The starting design is a 124-residue nanobody that sits against the UPF0102 protein lpg2994 from Pseudomonadota, with all three of its CDR loops gathered around a target strand and the helices and loops beside it. Every structure and binding change described here is a computer prediction, not a measurement.

Target sequence: MTQEKGKFAEQLALNYLKENGLALVMQNYHCRLGEIDLIMREGSYLVFVEVRSRSNMNFGGGLASITYEKKQKIIKATSHYMIKYRIQDKFPIRFDVISIDGKSNKITWLKNAFDAGC

Starting nanobody: EVQLVESGGGLVQPGGSLRLSCAASGFSKYDIDNIGWVRRAPGKGEELVARINTFFGSTSYADSVKGRFTISADISKNTAYLQMNSLRVEDTAVYYCAKIDLIGSPDNYYFAYWGQGTLVTVSS

Backbone model:
């Protein structure tokens, strides 16, 4: 995904999540272990969101198309974030995926798409 | 549509107090989570004087106002407040409420939405 297409997809995802009642905590967290596209809040939850854009929607495309390595980078970046800002174990967390169809911009939101044991 | 509306400004003597309010509308109930008060005085540019994050329960203040100003929020009313005590002539400014969005790190932020501002004048 090009930088321009990635930023557009992330903005679509952010707007969608806000319309669904989530609040932005931080965009584009980066550390040497990986990155997190969006960190959101839903109730007491911290929600770590991976945003994906793809050419076609497929059954299982959102979860099945995220590699083990990408999941590990997201999990490591999440741990880094929580330790650095001293919020480790203070909030329940979950990992969500937003998939955006590259043709229609249709959004699929997969809550609890994976956990830290994946 | 998102709006932030400030109120509570006015003329006050040095040593006096004012309480500013920032009413938010068009937000989801969680958007009041990260609010700052920014002031502009002639010749000084913009100064973030206070910020609050209601989800993490944190506040921070500019050195110029520490111990005198207190930021708070009432999530049920979608309203943030700035209590200004022991006001000084140098506190004279237009005060703006702003929604803070973070990018990259907690120290890297921008003001996503602004209010219209409310004037505070501190003079004898």
């Amino acid at each position: 995904m090009t930088q321009e297409k990635g930023k557009f997809a992330e903005q679509l995802a952010l707007n969608y999540l806000k319309e669904n009642g989530l609040a932005l905590v931080m965009q584009n967290y980066h550390c040497r272990l990986g990155e997190i596209d969006l960190i959101m809040r839903e109730g007491s939850y911290l929600v770590f969101v991976e945003v994906r854009s793809r050419s076609n929607m497929n059954f299982g495309g959102g979860l099945a198309s995220i590699t083990y390595e990408k999941k590990q980078k997201i999990i490591k970046a999440t741990s880094h974030y929580m330790i650095k800002y001293r919020i480790q174990d203070k909030f329940p967390i979950r990992f969500d995926v937003i998939s955006i169809d590259g043709k229609s911009n249709k959004i699929t939101w997969l809550k609890n798409a994976f956990d830290a044991g994946c | 549509e998102v709006q932030l509306v400030e109120s509570g400004g006015g003329l006050v003597q040095p040593g006096g107090s004012l309480r500013l309010s920032c009413a938010a509308s068009g937000f989801s109930k969680y958007d009041i989570d990260n609010i700052g008060w920014v002031r502009r005085a002639p010749g000084k540019g913009e100064e973030l004087v206070a910020r609050i994050n209601t989800f993490f329960g944190s506040t921070s203040y500019a050195d110029s106002v520490k111990g005198r100003f207190t930021i708070s929020a009432d999530i049920s009313k979608n309203t943030a407040y700035l209590q200004m005590n022991s006001l000084r002539v140098e506190d004279t400014a237009v005060y703006y409420c702003a929604k803070i969005d973070l990018i990259g790190s907690p120290d890297n932020y921008y003001f996503a939405y602004w209010g219209q501002g409310t004037l505070v004048t501190v003079s004898s």

Residues are numbered sequentially along each chain, not by an antibody scheme. In CDR1, Tyr30 lies against target Ala23, Arg41 and Gly43, while Asp33 forms a salt bridge with that arginine. In CDR2, Phe55 and Phe56 cover a hydrophobic patch made of target Val25, Leu46, Ile87 and Phe91. CDR3 follows the strand, where Leu102 and Gly104 form backbone hydrogen bonds with target Gln27. Each candidate is made from, and compared with, the best design so far, called the working design.

The first candidate combines Phe55Met and Gly104Gln. Phe55 touches target Arg41, Leu46 and Phe91, and Gly104 pairs with the backbone of target Gln27. Predicted binding is weaker, so the starting design stays. The candidate has no reliable pose, and the loss cannot be assigned to either substitution.

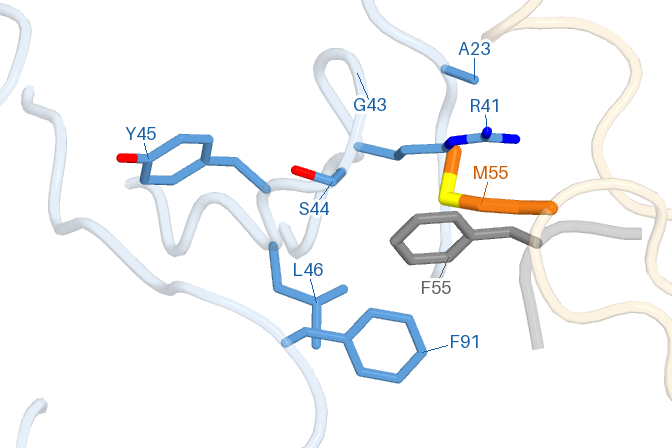
Phe55Met overlaid on the earlier pose near target Arg41, Leu46 and Phe91, with the old side chain gray, the new one orange and target residues blue. In every panel, a dashed line is a polar contact in that particular model; only those that persist from model to model count as bonds in the text.

Asp101Glu lengthens an acidic CDR3 side chain that rests on target Leu24. Predicted affinity rises sharply, and this becomes the working design. Glu101 keeps that contact and adds a salt bridge to Lys18 on a target helix. The extra methylene probably brings the same negative charge within reach of the lysine.

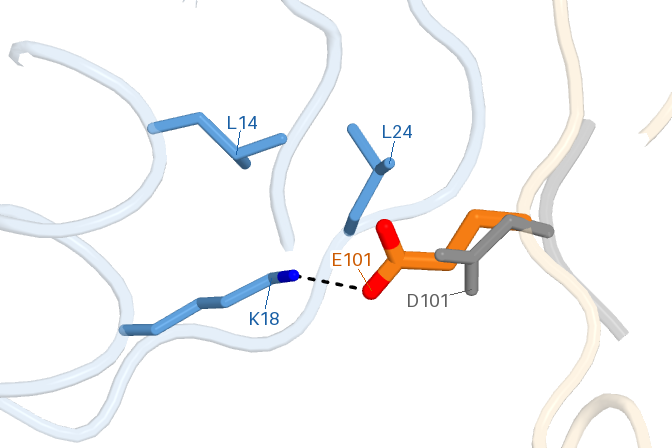
Asp101Glu beside target Leu14, Lys18 and Leu24.

Pro106Gly removes a CDR3 ring that lies against target Met26 and Tyr85. The substitution is predicted to impair binding severely and is dropped. No dependable pose emerges, but glycine offers no side chain for packing and may leave the loop too flexible.

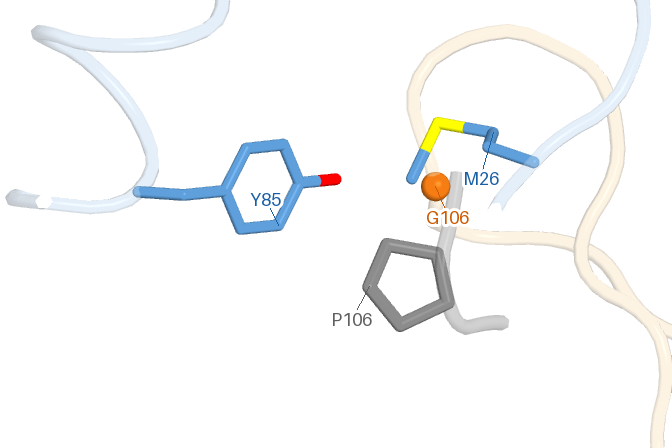
Pro106Gly with target Met26 and Tyr85.

The next candidate pairs Asp33Glu, at the salt bridge to target Arg41, with Pro106Glu, at the contact with target Met26 and Tyr85. Predicted binding is stronger, and both substitutions are carried forward. Glu33 keeps the salt bridge and also packs against the arginine, while Glu106 retains only the tyrosine contact. A better fit around the arginine could explain the gain, although the two effects are not separated.

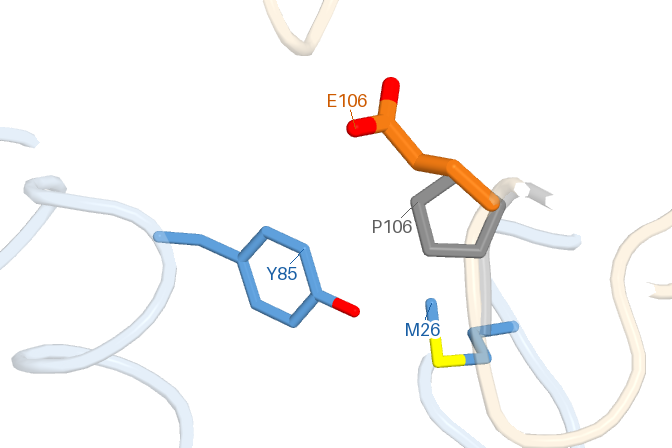
Pro106Glu next to target Met26 and Tyr85.

Glu33Tyr puts an aromatic ring in place of the acid paired with target Arg41. Predicted affinity falls, and Glu33 stays. The tyrosine touches target Ala23 and Arg41 and hydrogen-bonds to the latter, but the salt bridge is gone, as is a hydrogen bond from binder Tyr110 to target Gln27. A neutral partner seems to suit this arginine less well than a charged one.

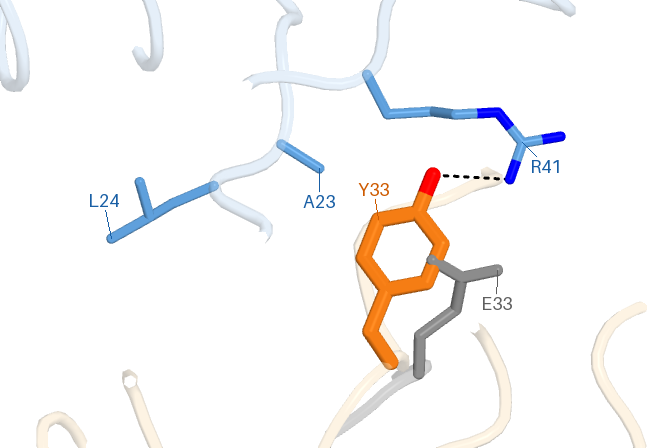
Glu33Tyr near target Ala23, Leu24 and Arg41.

Phe55Leu shrinks a CDR2 residue that now contacts target Val25, Arg41, Leu46, Ile87 and Phe91. This is predicted to improve binding, and it joins the working design. Leu55 touches just target Val25 and Phe91, but binder Phe56 gains contact with target Ile87, and binder Lys99 gains a hydrogen bond to the backbone of target Leu24. A smaller side chain that is still hydrophobic may let the surrounding loops settle better, even as it gives up contacts of its own.

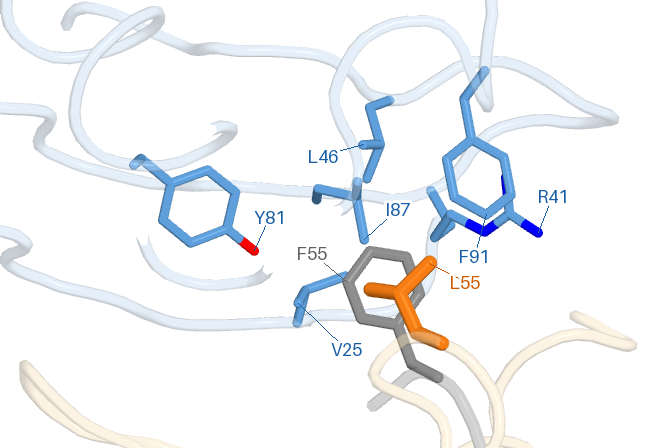
Phe55Leu among target Val25, Arg41, Leu46, Ile87 and Phe91.

Phe56Tyr adds a hydroxyl to the neighboring ring, which nestles against target Tyr81, Tyr85 and Ile87. Predicted binding is much weaker, so Phe56 is kept. The candidate cannot be placed with confidence. One possibility is that the site has no room for an extra atom at the tip of the ring.

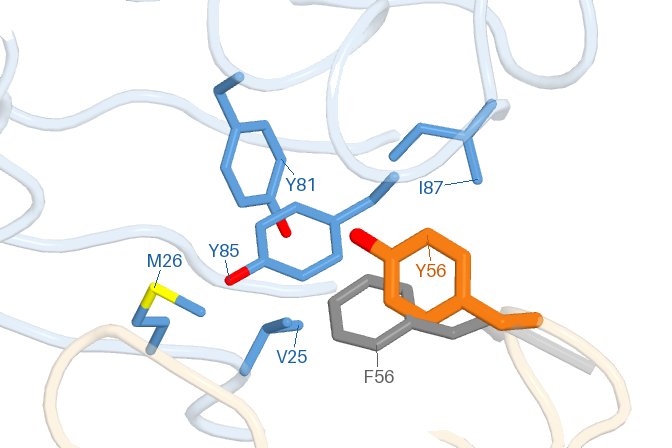
Phe56Tyr overlaid on the earlier pose, with target Tyr81, Tyr85 and Ile87.

Ser28Asp brings a charge to a CDR1 position that only grazes target Gly21, Leu22 and Ala23. Predicted affinity falls steeply, and the serine remains. There is no trustworthy pose, and the serine's light contacts do not explain so large a loss.

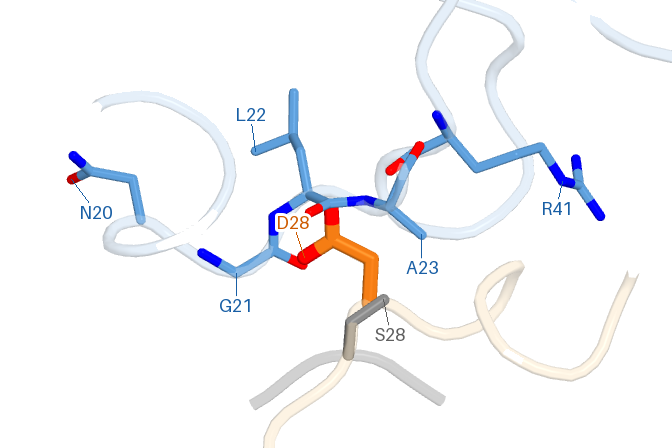
Ser28Asp superimposed on the earlier pose near target Gly21, Leu22 and Ala23.

Lys99Glu reverses the charge of the CDR3 residue that hydrogen-bonds to the backbone of target Leu24. It is predicted to impair binding greatly and is set aside. The resulting pose is uncertain, but a glutamate side chain cannot donate a hydrogen bond to a backbone carbonyl as lysine can, which may account for the loss.

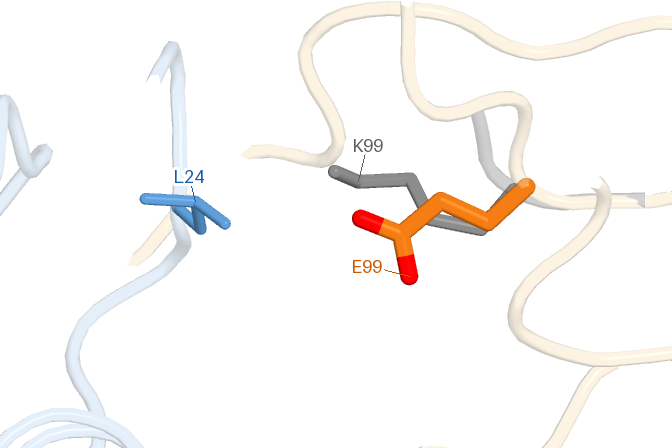
Lys99Glu laid onto the earlier pose beside target Leu24.

Glu101Phe and Ile103Thr come together in CDR3. Glu101 bridges to target Lys18 and rests on target Leu24, while Ile103 leans on target Gln27. Predicted binding is far weaker, and neither is kept. Phe101 preserves the leucine contact without the salt bridge, Thr103 hardly reaches the glutamine, and binder Lys99 loses its hydrogen bond. The missing charge pair is a likely contributor, given the result of Asp101Glu, but the smaller threonine may matter too.

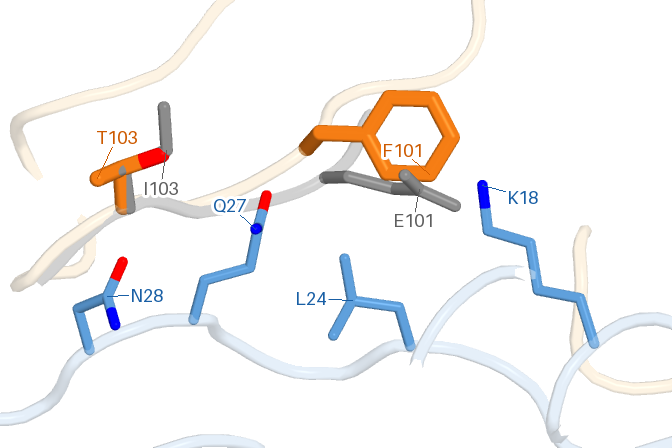
Glu101Phe and Ile103Thr with target Lys18, Leu24, Gln27 and Asn28.

Leu55Lys places a positive charge where leucine meets target Val25 and Phe91. A large fall in predicted affinity follows, so Leu55 stays. No clear binding arrangement is found. Burying a charge in this hydrophobic patch would plausibly be costly, because it must shed its surrounding water.

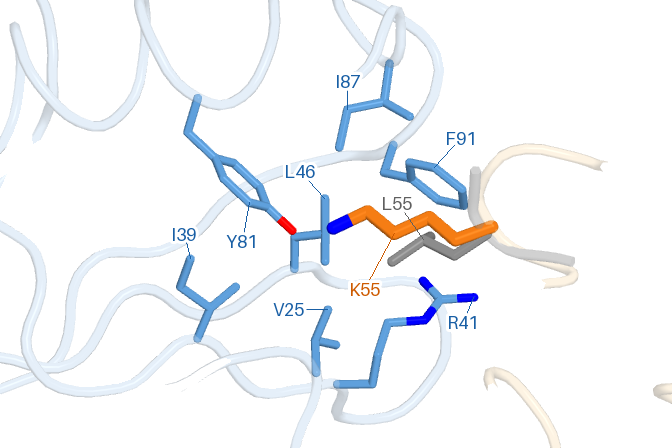
Leu55Lys overlaid on the earlier pose among target Val25, Arg41, Leu46 and Phe91.

Tyr30Glu replaces a CDR1 residue that lies against target Arg41 and Gly43 and hydrogen-bonds to the glycine's backbone. Predicted binding is much weaker, and the tyrosine is retained. Without a reliable pose the reason is tentative, but glutamate probably cannot reproduce the ring's broad packing, even with an arginine nearby to attract it.

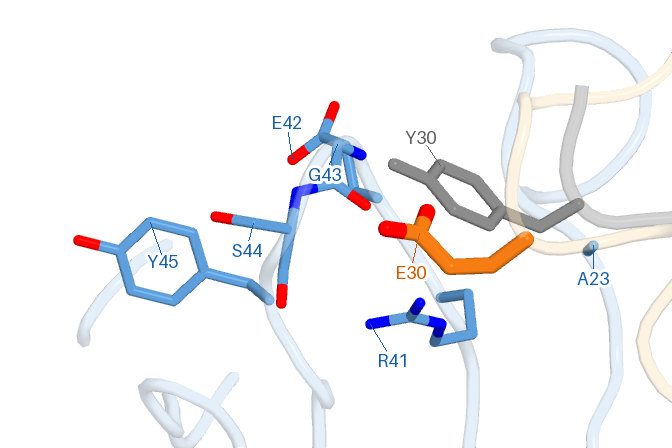
Tyr30Glu superimposed on the earlier pose near target Ala23, Arg41 and Gly43.

Another candidate combines Glu33Asp with Leu102Glu. Glu33 pairs with target Arg41, and Leu102 covers target Met26 while bonding to the backbone of target Gln27. Together they are predicted to impair binding heavily, and the working design stands. Both new residues keep those contacts, though binder Phe56 loses touch with target Tyr81, and binder Ile103 with target Gln27. A carboxylate may be a poor neighbor for methionine, but its effect cannot be separated from that of the shorter acid at position 33.

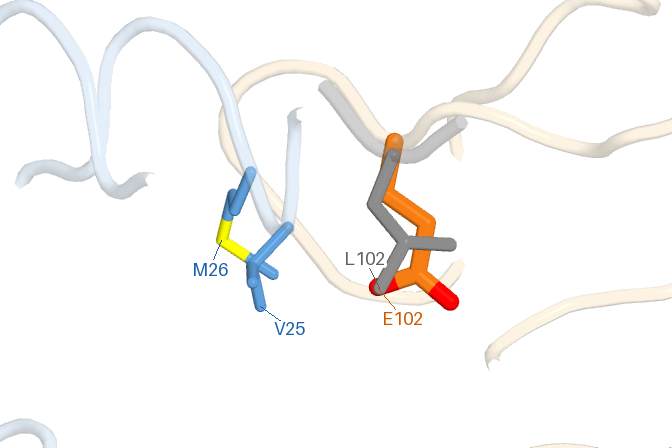
Leu102Glu beside target Val25 and Met26.

Leu102Lys, made alone, puts the opposite charge at the same contact with target Met26 and Gln27. Predicted affinity falls sharply, and Leu102 stays. The pose is unresolved, but both candidates at this position are consistent with the methionine preferring a nonpolar partner.

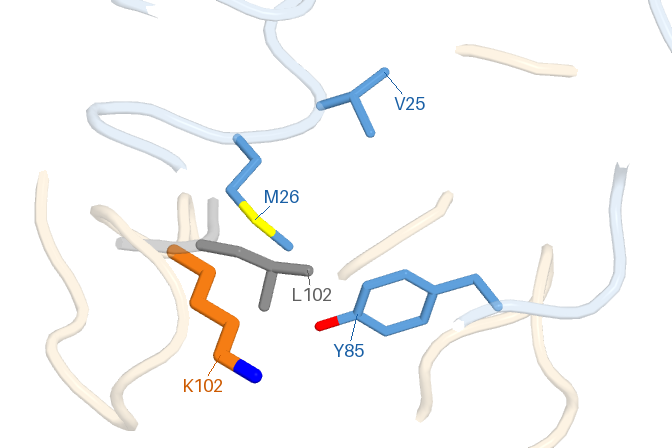
Leu102Lys with target Val25, Met26 and Tyr85.

Asp31Phe and Phe56His change two loops at once. Asp31 touches target Ala23, and Phe56 sits against target Tyr81, Tyr85 and Ile87. Predicted binding is essentially unchanged, and the working design is kept. Phe31 makes no lasting target contact. His56 loses the isoleucine but packs against both tyrosines and hydrogen-bonds to target Tyr81. Elsewhere, hydrogen bonds from binder Tyr30 to target Gly43 and from binder Tyr113 to target Lys18 disappear, so gains and losses may cancel.

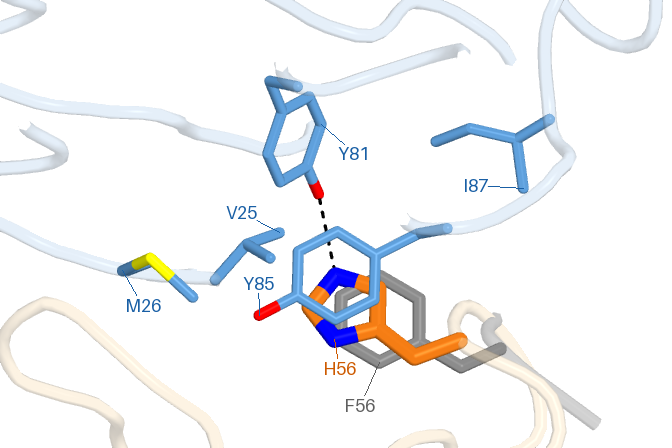
Phe56His near target Tyr81, Tyr85 and Ile87.

Leu55Glu is paired with Gly104Ala, altering both the contact with target Val25 and Phe91 and a residue bonded to the backbone of target Gln27. Predicted binding is far weaker, and both are discarded. No convincing pose is obtained. A charge in the hydrophobic patch, crowding beside the strand, or both could be responsible.

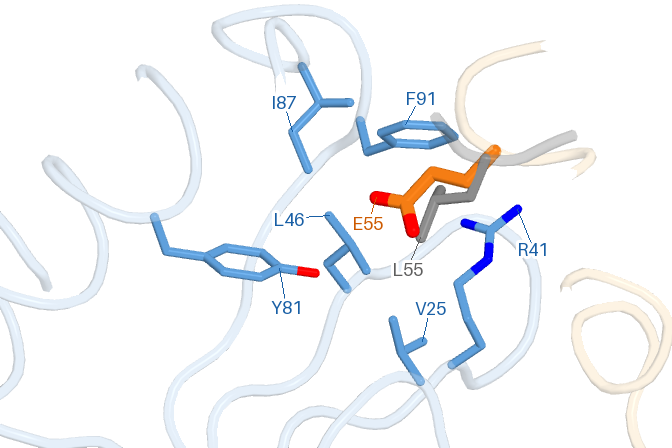
Leu55Glu laid onto the earlier pose among target Val25, Arg41, Leu46 and Phe91.

Gly104Met on its own adds a long side chain at that backbone pairing with target Gln27. It is predicted to impair binding severely, so the glycine stays. As with the other candidates that replace this residue, the pose is uncertain. The loop may need glycine's small size, or its unusual backbone angles, to lie against the strand.

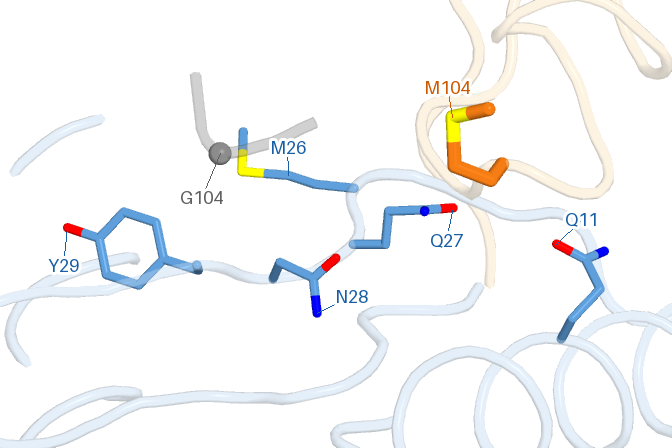
Gly104Met overlaid on the earlier pose near target Met26, Gln27, Asn28 and Tyr29.

The best design overall carries Asp33Glu, Phe55Leu, Asp101Glu and Pro106Glu, and its predicted binding is much stronger than that of the starting design.

Final nanobody: EVQLVESGGGLVQPGGSLRLSCAASGFSKYDIENIGWVRRAPGKGEELVARINTLFGSTSYADSVKGRFTISADISKNTAYLQMNSLRVEDTAVYYCAKIELIGSEDNYYFAYWGQGTLVTVSS

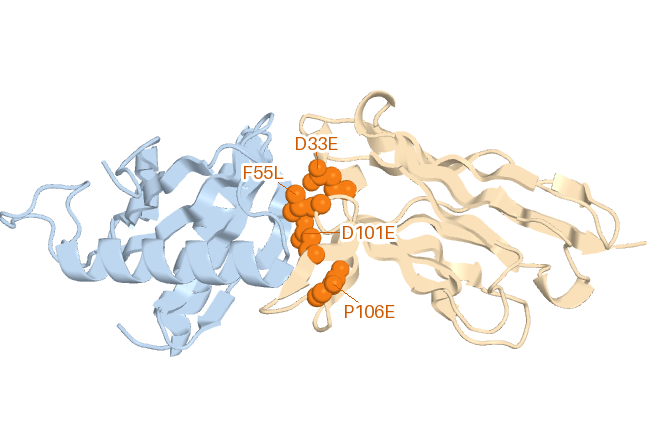
The whole final complex, with the target pale blue, the binder pale orange and the side chains that differ from the start shown as orange spheres.

Against this target, the predictions favor a CDR3 that follows the strand from target Leu24 to Gln27. That means Lys99 to hydrogen-bond to the backbone, nonpolar Leu102 and Ile103 for packing, and a glycine at position 104. They also favor acids facing the target's two positive residues: glutamate at binder position 101, long enough to reach target Lys18, and an acid at position 33 for target Arg41. Glutamates at positions 33 and 106 are favored as a pair, although Glu106 has no steady target contact in the final complex.

For the remaining surface, the predictions favor Tyr30 against target Arg41 and Gly43, a compact hydrophobic leucine at position 55 against target Val25 and Phe91, and a ring at position 56 beside target Tyr81 and Tyr85, either phenylalanine or possibly histidine. They argue against charges at binder positions 55 and 102, acids at 28, 30 and 99, tyrosine at 33 or 56, glycine at 106 and added bulk at 104.